Researcher: The target is FabZ from Gammaproteobacteria, the 3-hydroxyacyl-[acyl-carrier-protein] dehydratase of fatty acid synthesis. Its site is a loop near the N-terminus, with neighbouring helix and strand residues. The binder is a nanobody, numbered sequentially rather than by an antibody scheme.

Target sequence: MNGLDVFEHWSVLVSEILIEEILDLIPHRYPFVLVDRVMSCEVNECIHAIKNVTINEPFFTGHFPKKPVMPGVLMIEAMAQAAGILMLASDTQPSDEQALFVLAGVDHARFKQMVTPGDQLHLYLTLDKVRRGIAAFSGEIKVLDRVVCTASLLLAKR

Starting nanobody: QVKLQESGGGLVQPGGSLRLSCASSVPISRISIMGWYRQAPGKQRELVAGINHKGDTKYADSVKGRFTISRDDAKNTVFLQMNSLTTEDTAVYYCNAILVRGLRSDDYWGQGTQVTVSS

Predicted structure:
């Protein structure tokens, strides 16, 4: 008997998800994987993940040749990937087909500080509601406890 | 590996109180569920109380209102306050931790602490 069976219907904390399992959960691959590790997640509630931003990121060759700055739209994508990981880790009744969540909307995006090589993004996504295969999230990114990005996201199950 | 160390057991008179402690070798903020189980001679081990990372609690019917589970993340310790003890509470009490990493969960157990309720 699994110990979790005793506490059926309780919120479950997952303490860590490493890159090998992340790649099993989401279909994203190089050069479009923007989550390195899940530090923790509460199933059906929230996720804390990280992305290490290095000089070796392929987008720095074009954004910008003289000043490496992570594009804001890629910060949004990183949050979407973390949100997708939460949804897939929370799926207690997997179908025969691999589920895919796609970004369906972004609202109220704010980019409060630039992100550069050497920064570690802390991605915080909270699941606000799920309706008709649409999951709504509140997202925030921090670097060294400073907020660099906030946004609301909609993910659609395909 | 999670190592759990119980303490606070002993001999107590009926109607008395004891406070059990379970110290964890890892931050309990990383553990999904901590719990207390007990096993009396000749009986199956049974859940006494559980507490999850959010502070939600669950109690066996036989201890509701008398026992309180709590956690102190700063001390990496979970407690079981046992009040109004009866001889039927005599058992070895075990601390349990359920750690979930990725898609797997693991149960960890302490070695147990004896509680004896006797005149």
């Amino acid at each position: 008997m699994n110990g979790l069976d005793v506490f059926e219907h309780w919120s479950v904390l997952v303490s860590e998800i490493l890159i090998e399992e992340i790649l099993d959960l989401i279909p994203h691959r190089y050069p479009f994987v923007l989550v390195d590790r899940v530090m923790s997640c509460e199933v059906n509630e929230c996720i804390h993940a990280i992305k290490n931003v290095t000089i070796n990121e392929p987008f720095f060759t074009g954004h910008f040749p003289k000043k490496p700055v992570m594009p804001g739209v890629l910060m949004i994508e990183a949050m979407a990937q973390a949100a997708g990981i939460l949804m897939l880790a929370s799926d207690t009744q997997p179908s025969d087909e691999q589920a895919l969540f796609v970004l369906a909307g972004v609202d109220h995006a704010r980019f409060k500080q630039m992100v550069t090589p050497g920064d570690q993004l802390h991605l915080y996504l909270t699941l606000d509601k799920v309706r008709r295969g649409i999951a709504a999230f509140s997202g925030e990114i921090k670097v060294l406890d400073r907020v660099v990005c906030t946004a609301s996201l909609l993910l659609a199950k395909r | 590996q999670v190592k759990l160390q119980e303490s606070g057991g002993g001999l107590v008179q009926p109607g008395g109180s004891l406070r059990l402690s379970c110290a964890s070798s890892v931050p309990i903020s990383r553990i999904s569920i901590m719990g207390w189980y007990r096993q009396a001679p000749g009986k199956q081990r049974e859940l006494v109380a559980g507490i999850n990372h959010k502070g939600d609690t669950k109690y066996a019917d036989s201890v509701k209102g008398r026992f309180t589970i709590s956690r102190d993340d700063a001390k990496n310790t979970v407690f079981l306050q046992m009040n109004s003890l009866t001889t039927e509470d005599t058992a070895v009490y075990y601390c349990n931790a359920i750690l979930v990493r990725g898609l797997r969960s693991d149960d960890y157990w302490g070695q147990g602490t004896q509680v004896t309720v006797s005149s």

Modeller: Every structure and binding outcome here comes from computation, not experiment. The target's loop runs from Trp10 to Ile17, with Phe7 and Glu21 in helices and Glu42 and Glu45 in strands. The binder's CDR1 and CDR2 gather around target Phe7, Trp10 and Leu13, CDR2 also reaches the strand glutamates, and CDR3 follows the loop toward Glu21.

Researcher: The starting design is our incumbent until a variant beats it. Take I33V in CDR1, N52H in CDR2 and S105E in CDR3. Binder Ile33 rests against target Phe7 and Trp10, Asn52 against Trp10, and Ser105 against Leu4. Do these edits raise predicted binding?

Modeller: They do, and all are carried forward. The new side chains keep those partners, while His52 adds hydrogen bonds to the backbone and side chain of target Ser11. That anchoring may explain the gain, though no edit is tested alone.

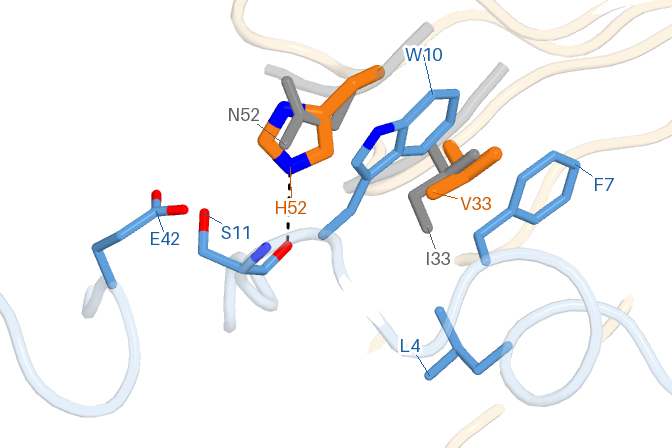
I33V and N52H, with old side chains gray, new ones orange, and target residues including Phe7, Trp10 and Ser11 blue. In every panel, a dashed line is a polar contact in that particular model; some don't hold up in repeat predictions, and the text doesn't count them.

Researcher: Consider K54R, D56V and R101K. Binder Lys54 forms salt bridges with target Glu42 and Glu45, Asp56 lies against Trp10, and Arg101 in CDR3 grazes Val14 through Glu16. Is this a stronger or weaker predicted binder?

Modeller: A much weaker one, with no reliable placement on the target. Both positive charges survive, so side-chain shape or the loss of Asp56 may be responsible.

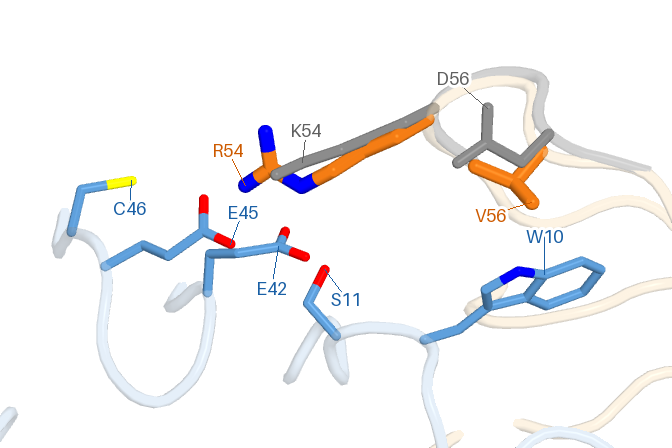
K54R and D56V overlaid on the incumbent's pose, near target Trp10, Glu42 and Glu45.

Researcher: Take H52D, K54R and I98F. Binder His52 bonds to target Ser11, Lys54 pairs with the strand glutamates, and Ile98 in CDR3 contacts Gly3, Leu4 and Phe7. Is predicted binding up, down or flat?

Modeller: Far down, and the pose is uncertain. Aspartate may be too short to replace histidine, or phenylalanine too bulky. K54R recurs in a losing variant, which makes it suspect without isolating it.

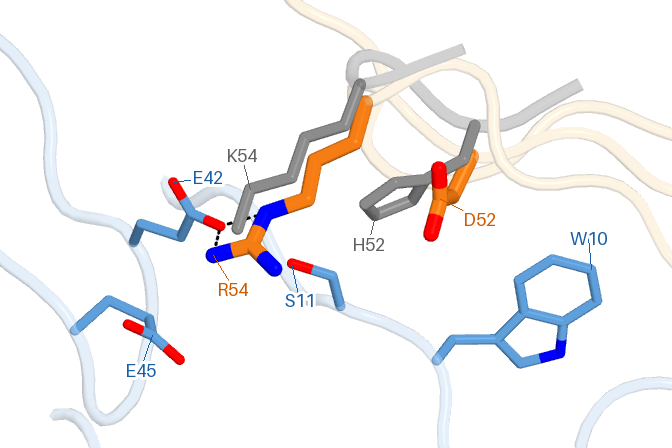
K54R and H52D beside target Ser11, Glu42 and Glu45.

Researcher: Binder Arg30 in CDR1 brushes target Leu13 and Ser15, while Gly102 in CDR3 shares a backbone hydrogen bond with Glu16. Are R30Y and G102R predicted to help or hurt?

Modeller: They hurt badly. Tyr30 stays peripheral. Arg102 gains a salt bridge to target Glu21, but its backbone bond to Glu16 disappears, as does binder Leu103's bond to Glu21. Glycine probably permits a loop shape worth more than the added charge pair.

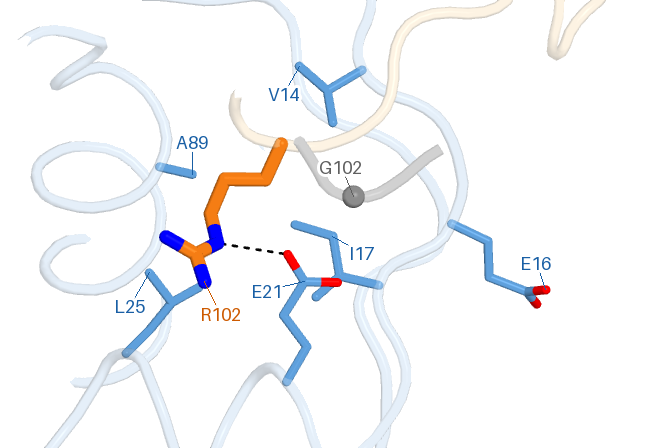
G102R with target Glu16, Glu21 and Leu25.

Researcher: Binder Ile98 sits against target Gly3, Leu4 and Phe7, and Gly102 bonds to Glu16. Say whether I98L with G102S raises predicted binding.

Modeller: It doesn't; it lowers it sharply, leaving no dependable pose. Even serine may disturb a backbone shape that glycine allows, although leucine's different branching could also matter.

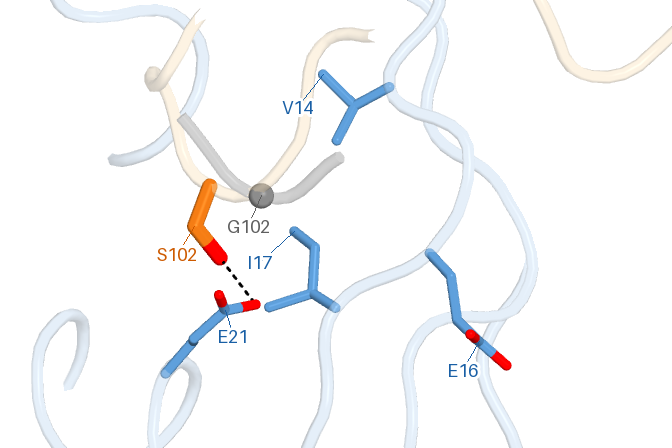
G102S near target Glu16, Ile17 and Glu21.

Researcher: In CDR2, binder Lys58 bonds to target Val6's backbone and lies across Phe7 and Trp10. Binder Arg101 only skims the target's loop. Do K58V and R101L make a stronger or weaker predicted binder?

Modeller: A stronger one, which becomes the incumbent. Val58 gives up the hydrogen bond but keeps both aromatic contacts, and Leu101 settles against target Glu16. Valine may cover those rings without the cost of partly burying a charge, though either edit could supply the gain.

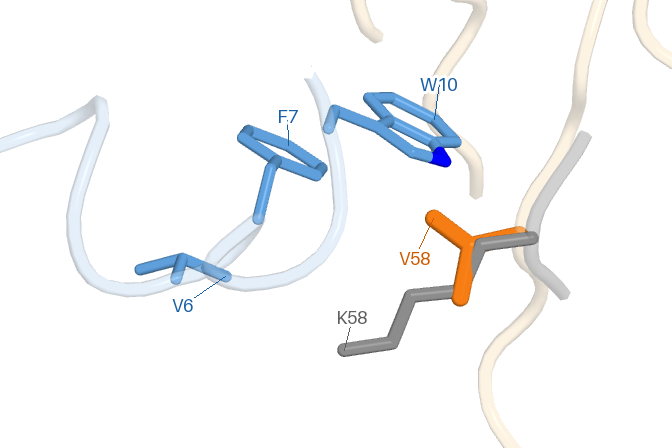
K58V beside target Val6, Phe7 and Trp10.

Researcher: Consider K54Y, I98Q and L103N. Binder Lys54 pairs with target Glu42 and Glu45, Ile98 now contacts Leu4, and Leu103 touches Leu25 while its backbone bonds to Glu21. Is modelled binding up, down or flat?

Modeller: Steeply down, with no trustworthy pose. Tyrosine cannot form lysine's salt bridges, and the other edits turn hydrophobic contacts polar, so several causes are plausible.

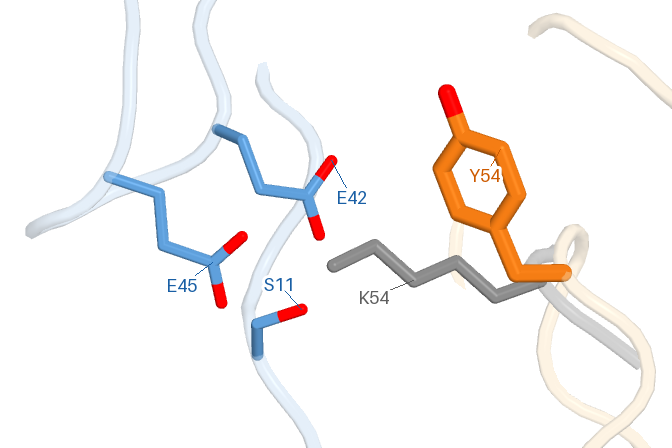
K54Y overlaid on the incumbent's pose, beside target Glu42 and Glu45.

Researcher: V33I and H52N restore starting residues. Binder Val33 touches target Phe7 and Trp10, while His52 touches Trp10 and bonds to Ser11's backbone. Does reverting help or hurt the prediction?

Modeller: It hurts greatly. The aromatic contacts remain, but the Ser11 bond goes, and binder His53's regained contacts with target Ser11 and Val12 apparently don't compensate. This supports Val33 and His52 as a pair, with the hydrogen bond the likeliest reason.

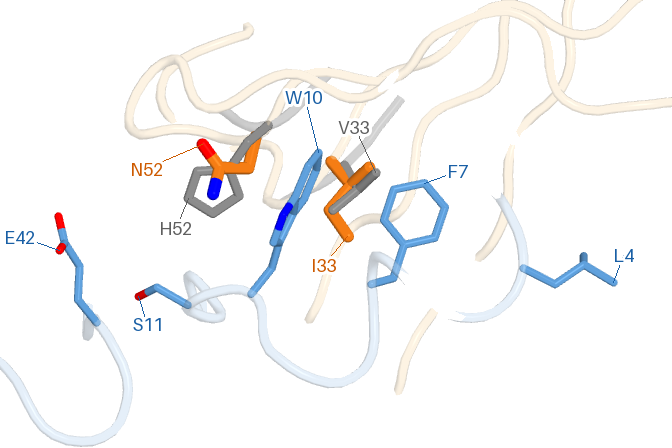
V33I and H52N with target Phe7, Trp10 and Ser11.

Researcher: Take I51V, T57R and V100S. Binder Ile51 and Thr57 in CDR2 scarcely reach target Trp10. In CDR3, Val100 nestles against target Val12 and Val14, and its backbone bonds to Ser15. Does expected binding rise?

Modeller: It doesn't; it falls. The CDR2 positions stay marginal. Ser100 keeps the backbone pairing with target Ser15 and the Val14 contact but loses Val12, and binder Leu101 leaves Glu16. A small polar side chain probably covers these valines poorly.

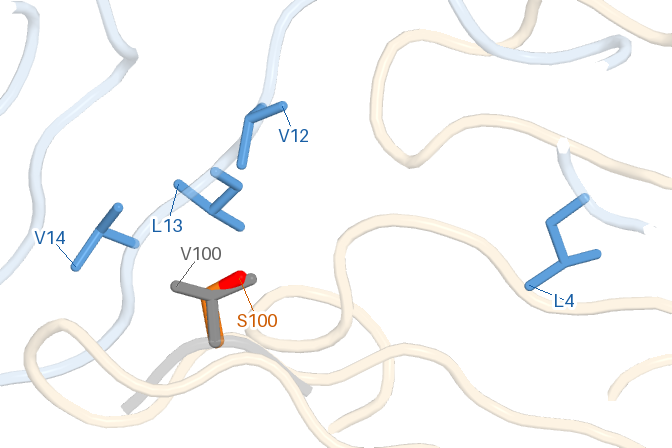
V100S beside target Val12 and Val14.

Researcher: Consider R30I, L103G and D106N. Binder Arg30 now forms a salt bridge with target Glu16, Leu103 bonds to Glu21 and touches Leu25, and Asp106 in CDR3 has no consistent partner. Is the predicted binder stronger or weaker?

Modeller: Stronger, and it becomes the incumbent. Ile30 loses the salt bridge but makes a backbone hydrogen bond to target Ser15. Gly103 keeps the Glu21 bond, while binder Leu101 shifts to Ser15 and Val100 loses a bond there. The loops may sit more comfortably, but the contacts don't clearly explain the gain.

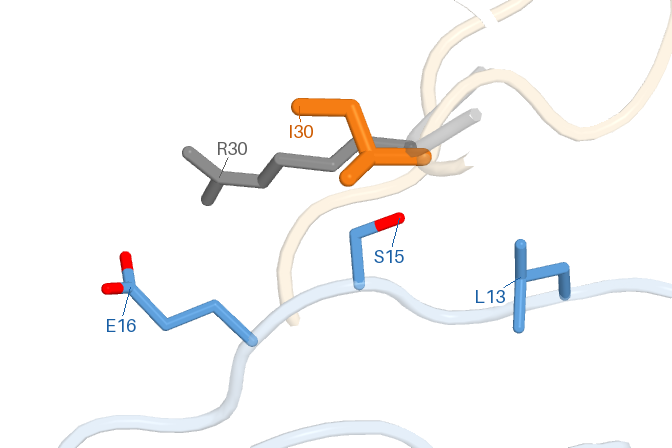
R30I near target Leu13, Ser15 and Glu16.

Researcher: Binder Ser29 in CDR1 grazes target Leu13, Asp56 rests on Trp10, and Val100 covers Val12 and Val14. With S29D, D56F and V100L, is computed binding up, down or flat?

Modeller: Far down, and the nanobody cannot be placed with confidence. Larger side chains at 56 and 100 may crowd the loop, or Asp29 may be unwelcome near an acidic site.

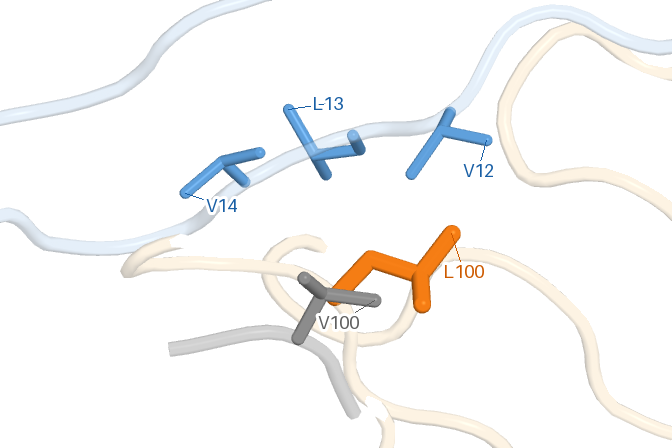
V100L overlaid on the incumbent's pose, with target Val12, Leu13 and Val14.

Researcher: Binder His52 bonds to target Ser11, Val58 meets Phe7 and Trp10, and Leu101 touches Ser15. Are H52P, V58F and L101F expected to help or hurt?

Modeller: They hurt severely, and no clear pose emerges. Proline cannot supply histidine's hydrogen bond and may distort CDR2, while the phenylalanines may not fit.

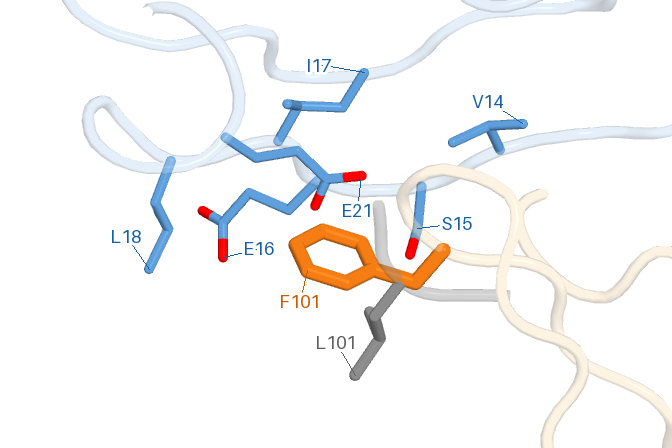
L101F near target Val14, Ser15 and Glu16.

Researcher: In CDR1, binder Ser29 brushes target Leu13, while Ser32 lies against it and hydrogen-bonds to its backbone. Say whether S29G and S32R raise predicted binding.

Modeller: They don't; they lower it greatly, leaving the pose unresolved. Serine can approach a backbone closely where arginine probably lacks room, though Gly29 could also loosen CDR1.

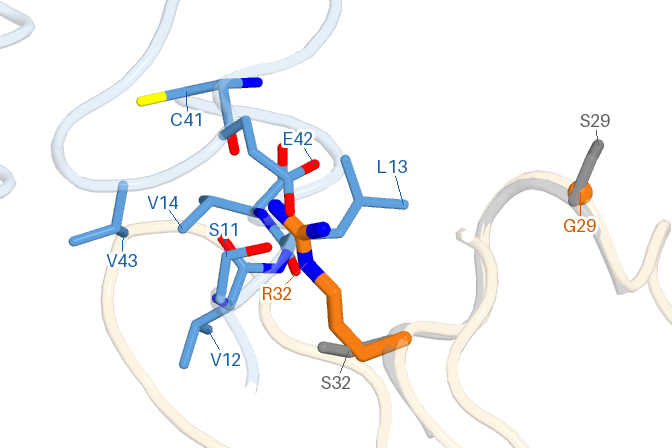
S32R and S29G overlaid on the incumbent's pose, near target Val12, Leu13 and Glu42.

Researcher: Take I30T, S32G and V58K. Binder Ile30 bonds to target Ser15, Ser32 bonds to Leu13, and Val58 covers Phe7 and Trp10. Is modelled binding stronger or weaker?

Modeller: Much weaker. Lys58 recovers its bond to target Val6, but Thr30 and Gly32 lose their hydrogen bonds and make only glancing contact. CDR1's lost grip is a likely cause, perhaps compounded by returning a charge beside the rings.

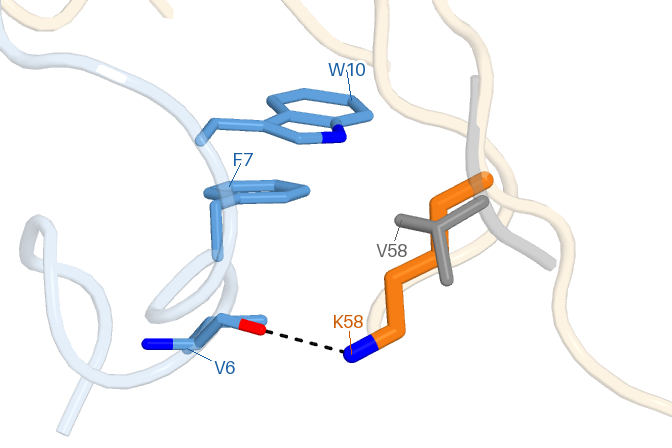
V58K with target Val6, Phe7 and Trp10.

Researcher: Binder His52 holds target Ser11's backbone and touches Trp10, and Val58 meets both aromatic rings. Do H52T and V58E send predicted binding up or down, or leave it flat?

Modeller: Far down. Both keep their aromatic contacts, but the Ser11 bond vanishes and binder Val100 loses target Val12. Threonine seems too short for that bond, and glutamate probably suits the hydrophobic patch poorly.

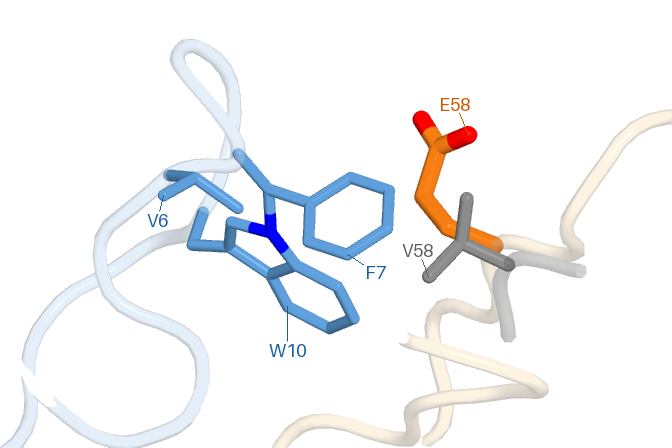
V58E beside target Phe7 and Trp10.

Researcher: Binder Gly50 in CDR2 hardly reaches target Phe7 and Trp10, His52 bonds to Ser11, and Val58 contacts both rings. Do G50F, H52Q and V58M help or hurt computed binding?

Modeller: They hurt greatly, although Gln52 keeps the Ser11 bond. Phe50 meets target Gly3 and Phe7, and Met58 trades Trp10 for Val6. Binder Val33 loses target Trp10, framework Leu47 loses Phe7, and Val100 loses Val12. The added bulk appears to shift the interface, so that bond alone is not enough.

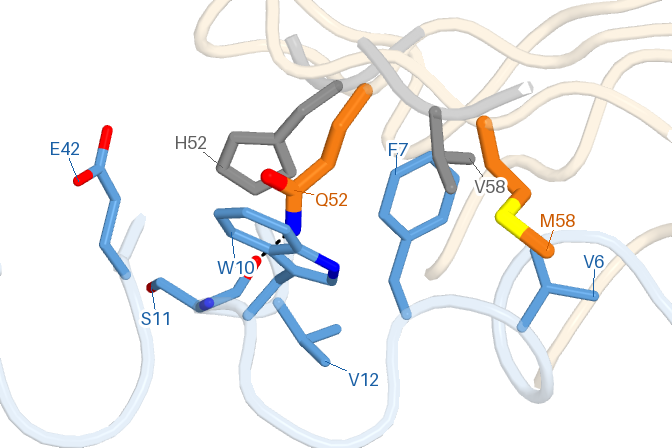
H52Q and V58M with target Val6, Phe7, Trp10 and Ser11.

Researcher: Binder Thr57 skims target Trp10, Leu101 touches Ser15, and Gly102 pairs with Glu16's backbone. Do T57W, L101R and G102W raise predicted binding?

Modeller: They don't; it drops sharply. Trp57 and Arg101 make little contact. Trp102 keeps the backbone bond and reaches target Ile17, Glu21, Leu25 and Ala89. However, binder Ile30 and Gly103 lose their bonds to target Ser15 and Glu21, suggesting that the extra surface comes at the expense of backbone fit.

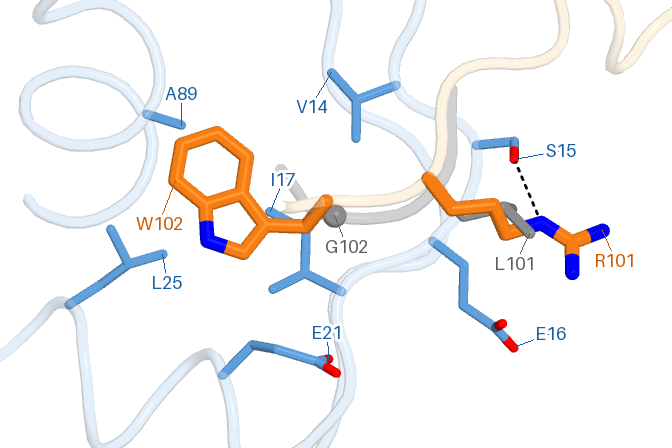
G102W and L101R near target Ser15, Glu16, Ile17 and Glu21.

Researcher: Which design is best overall?

Modeller: The incumbent carrying R30I, I33V, N52H, K58V, R101L, L103G, S105E and D106N. It has a confidently modelled interface and is predicted to bind far better than the start.

Final nanobody: QVKLQESGGGLVQPGGSLRLSCASSVPISIISVMGWYRQAPGKQRELVAGIHHKGDTVYADSVKGRFTISRDDAKNTVFLQMNSLTTEDTAVYYCNAILVLGGRENDYWGQGTQVTVSS

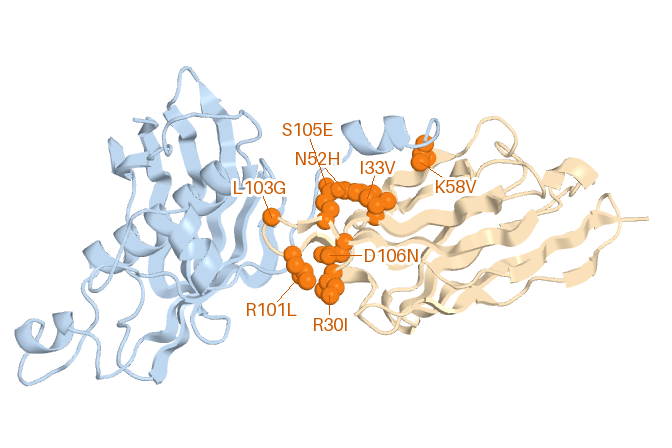
The final complex, with the target pale blue, the binder pale orange, and side chains that differ from the start as orange spheres.

Researcher: What does this target want from a binder?

Modeller: The edits come in groups, so preferences at single positions are inferences. The predictions favor compact hydrophobic side chains: binder Val33 and Val58 on target Phe7 and Trp10, and binder Val100 on target Val12 and Val14. They also favor polar side chains that reach the loop's backbone, with binder Ser32 bonding to target Leu13 and binder His52 to target Ser11. Binder His53 and Lys54 complement the acidic Glu42 and Glu45.

Backbone hydrogen bonds carry much of the rest, linking binder positions 30 and 100 to target Ser15, 102 to Glu16, and 103 to Glu21, with glycines at 102 and 103 in the best design. The predictions argue against bulk at binder positions 32, 50 and 102, charge at 58, and replacing His52, Lys54 or Ile98. Above all, they favor preserving the close fit along the target's loop over adding contacts that disturb it.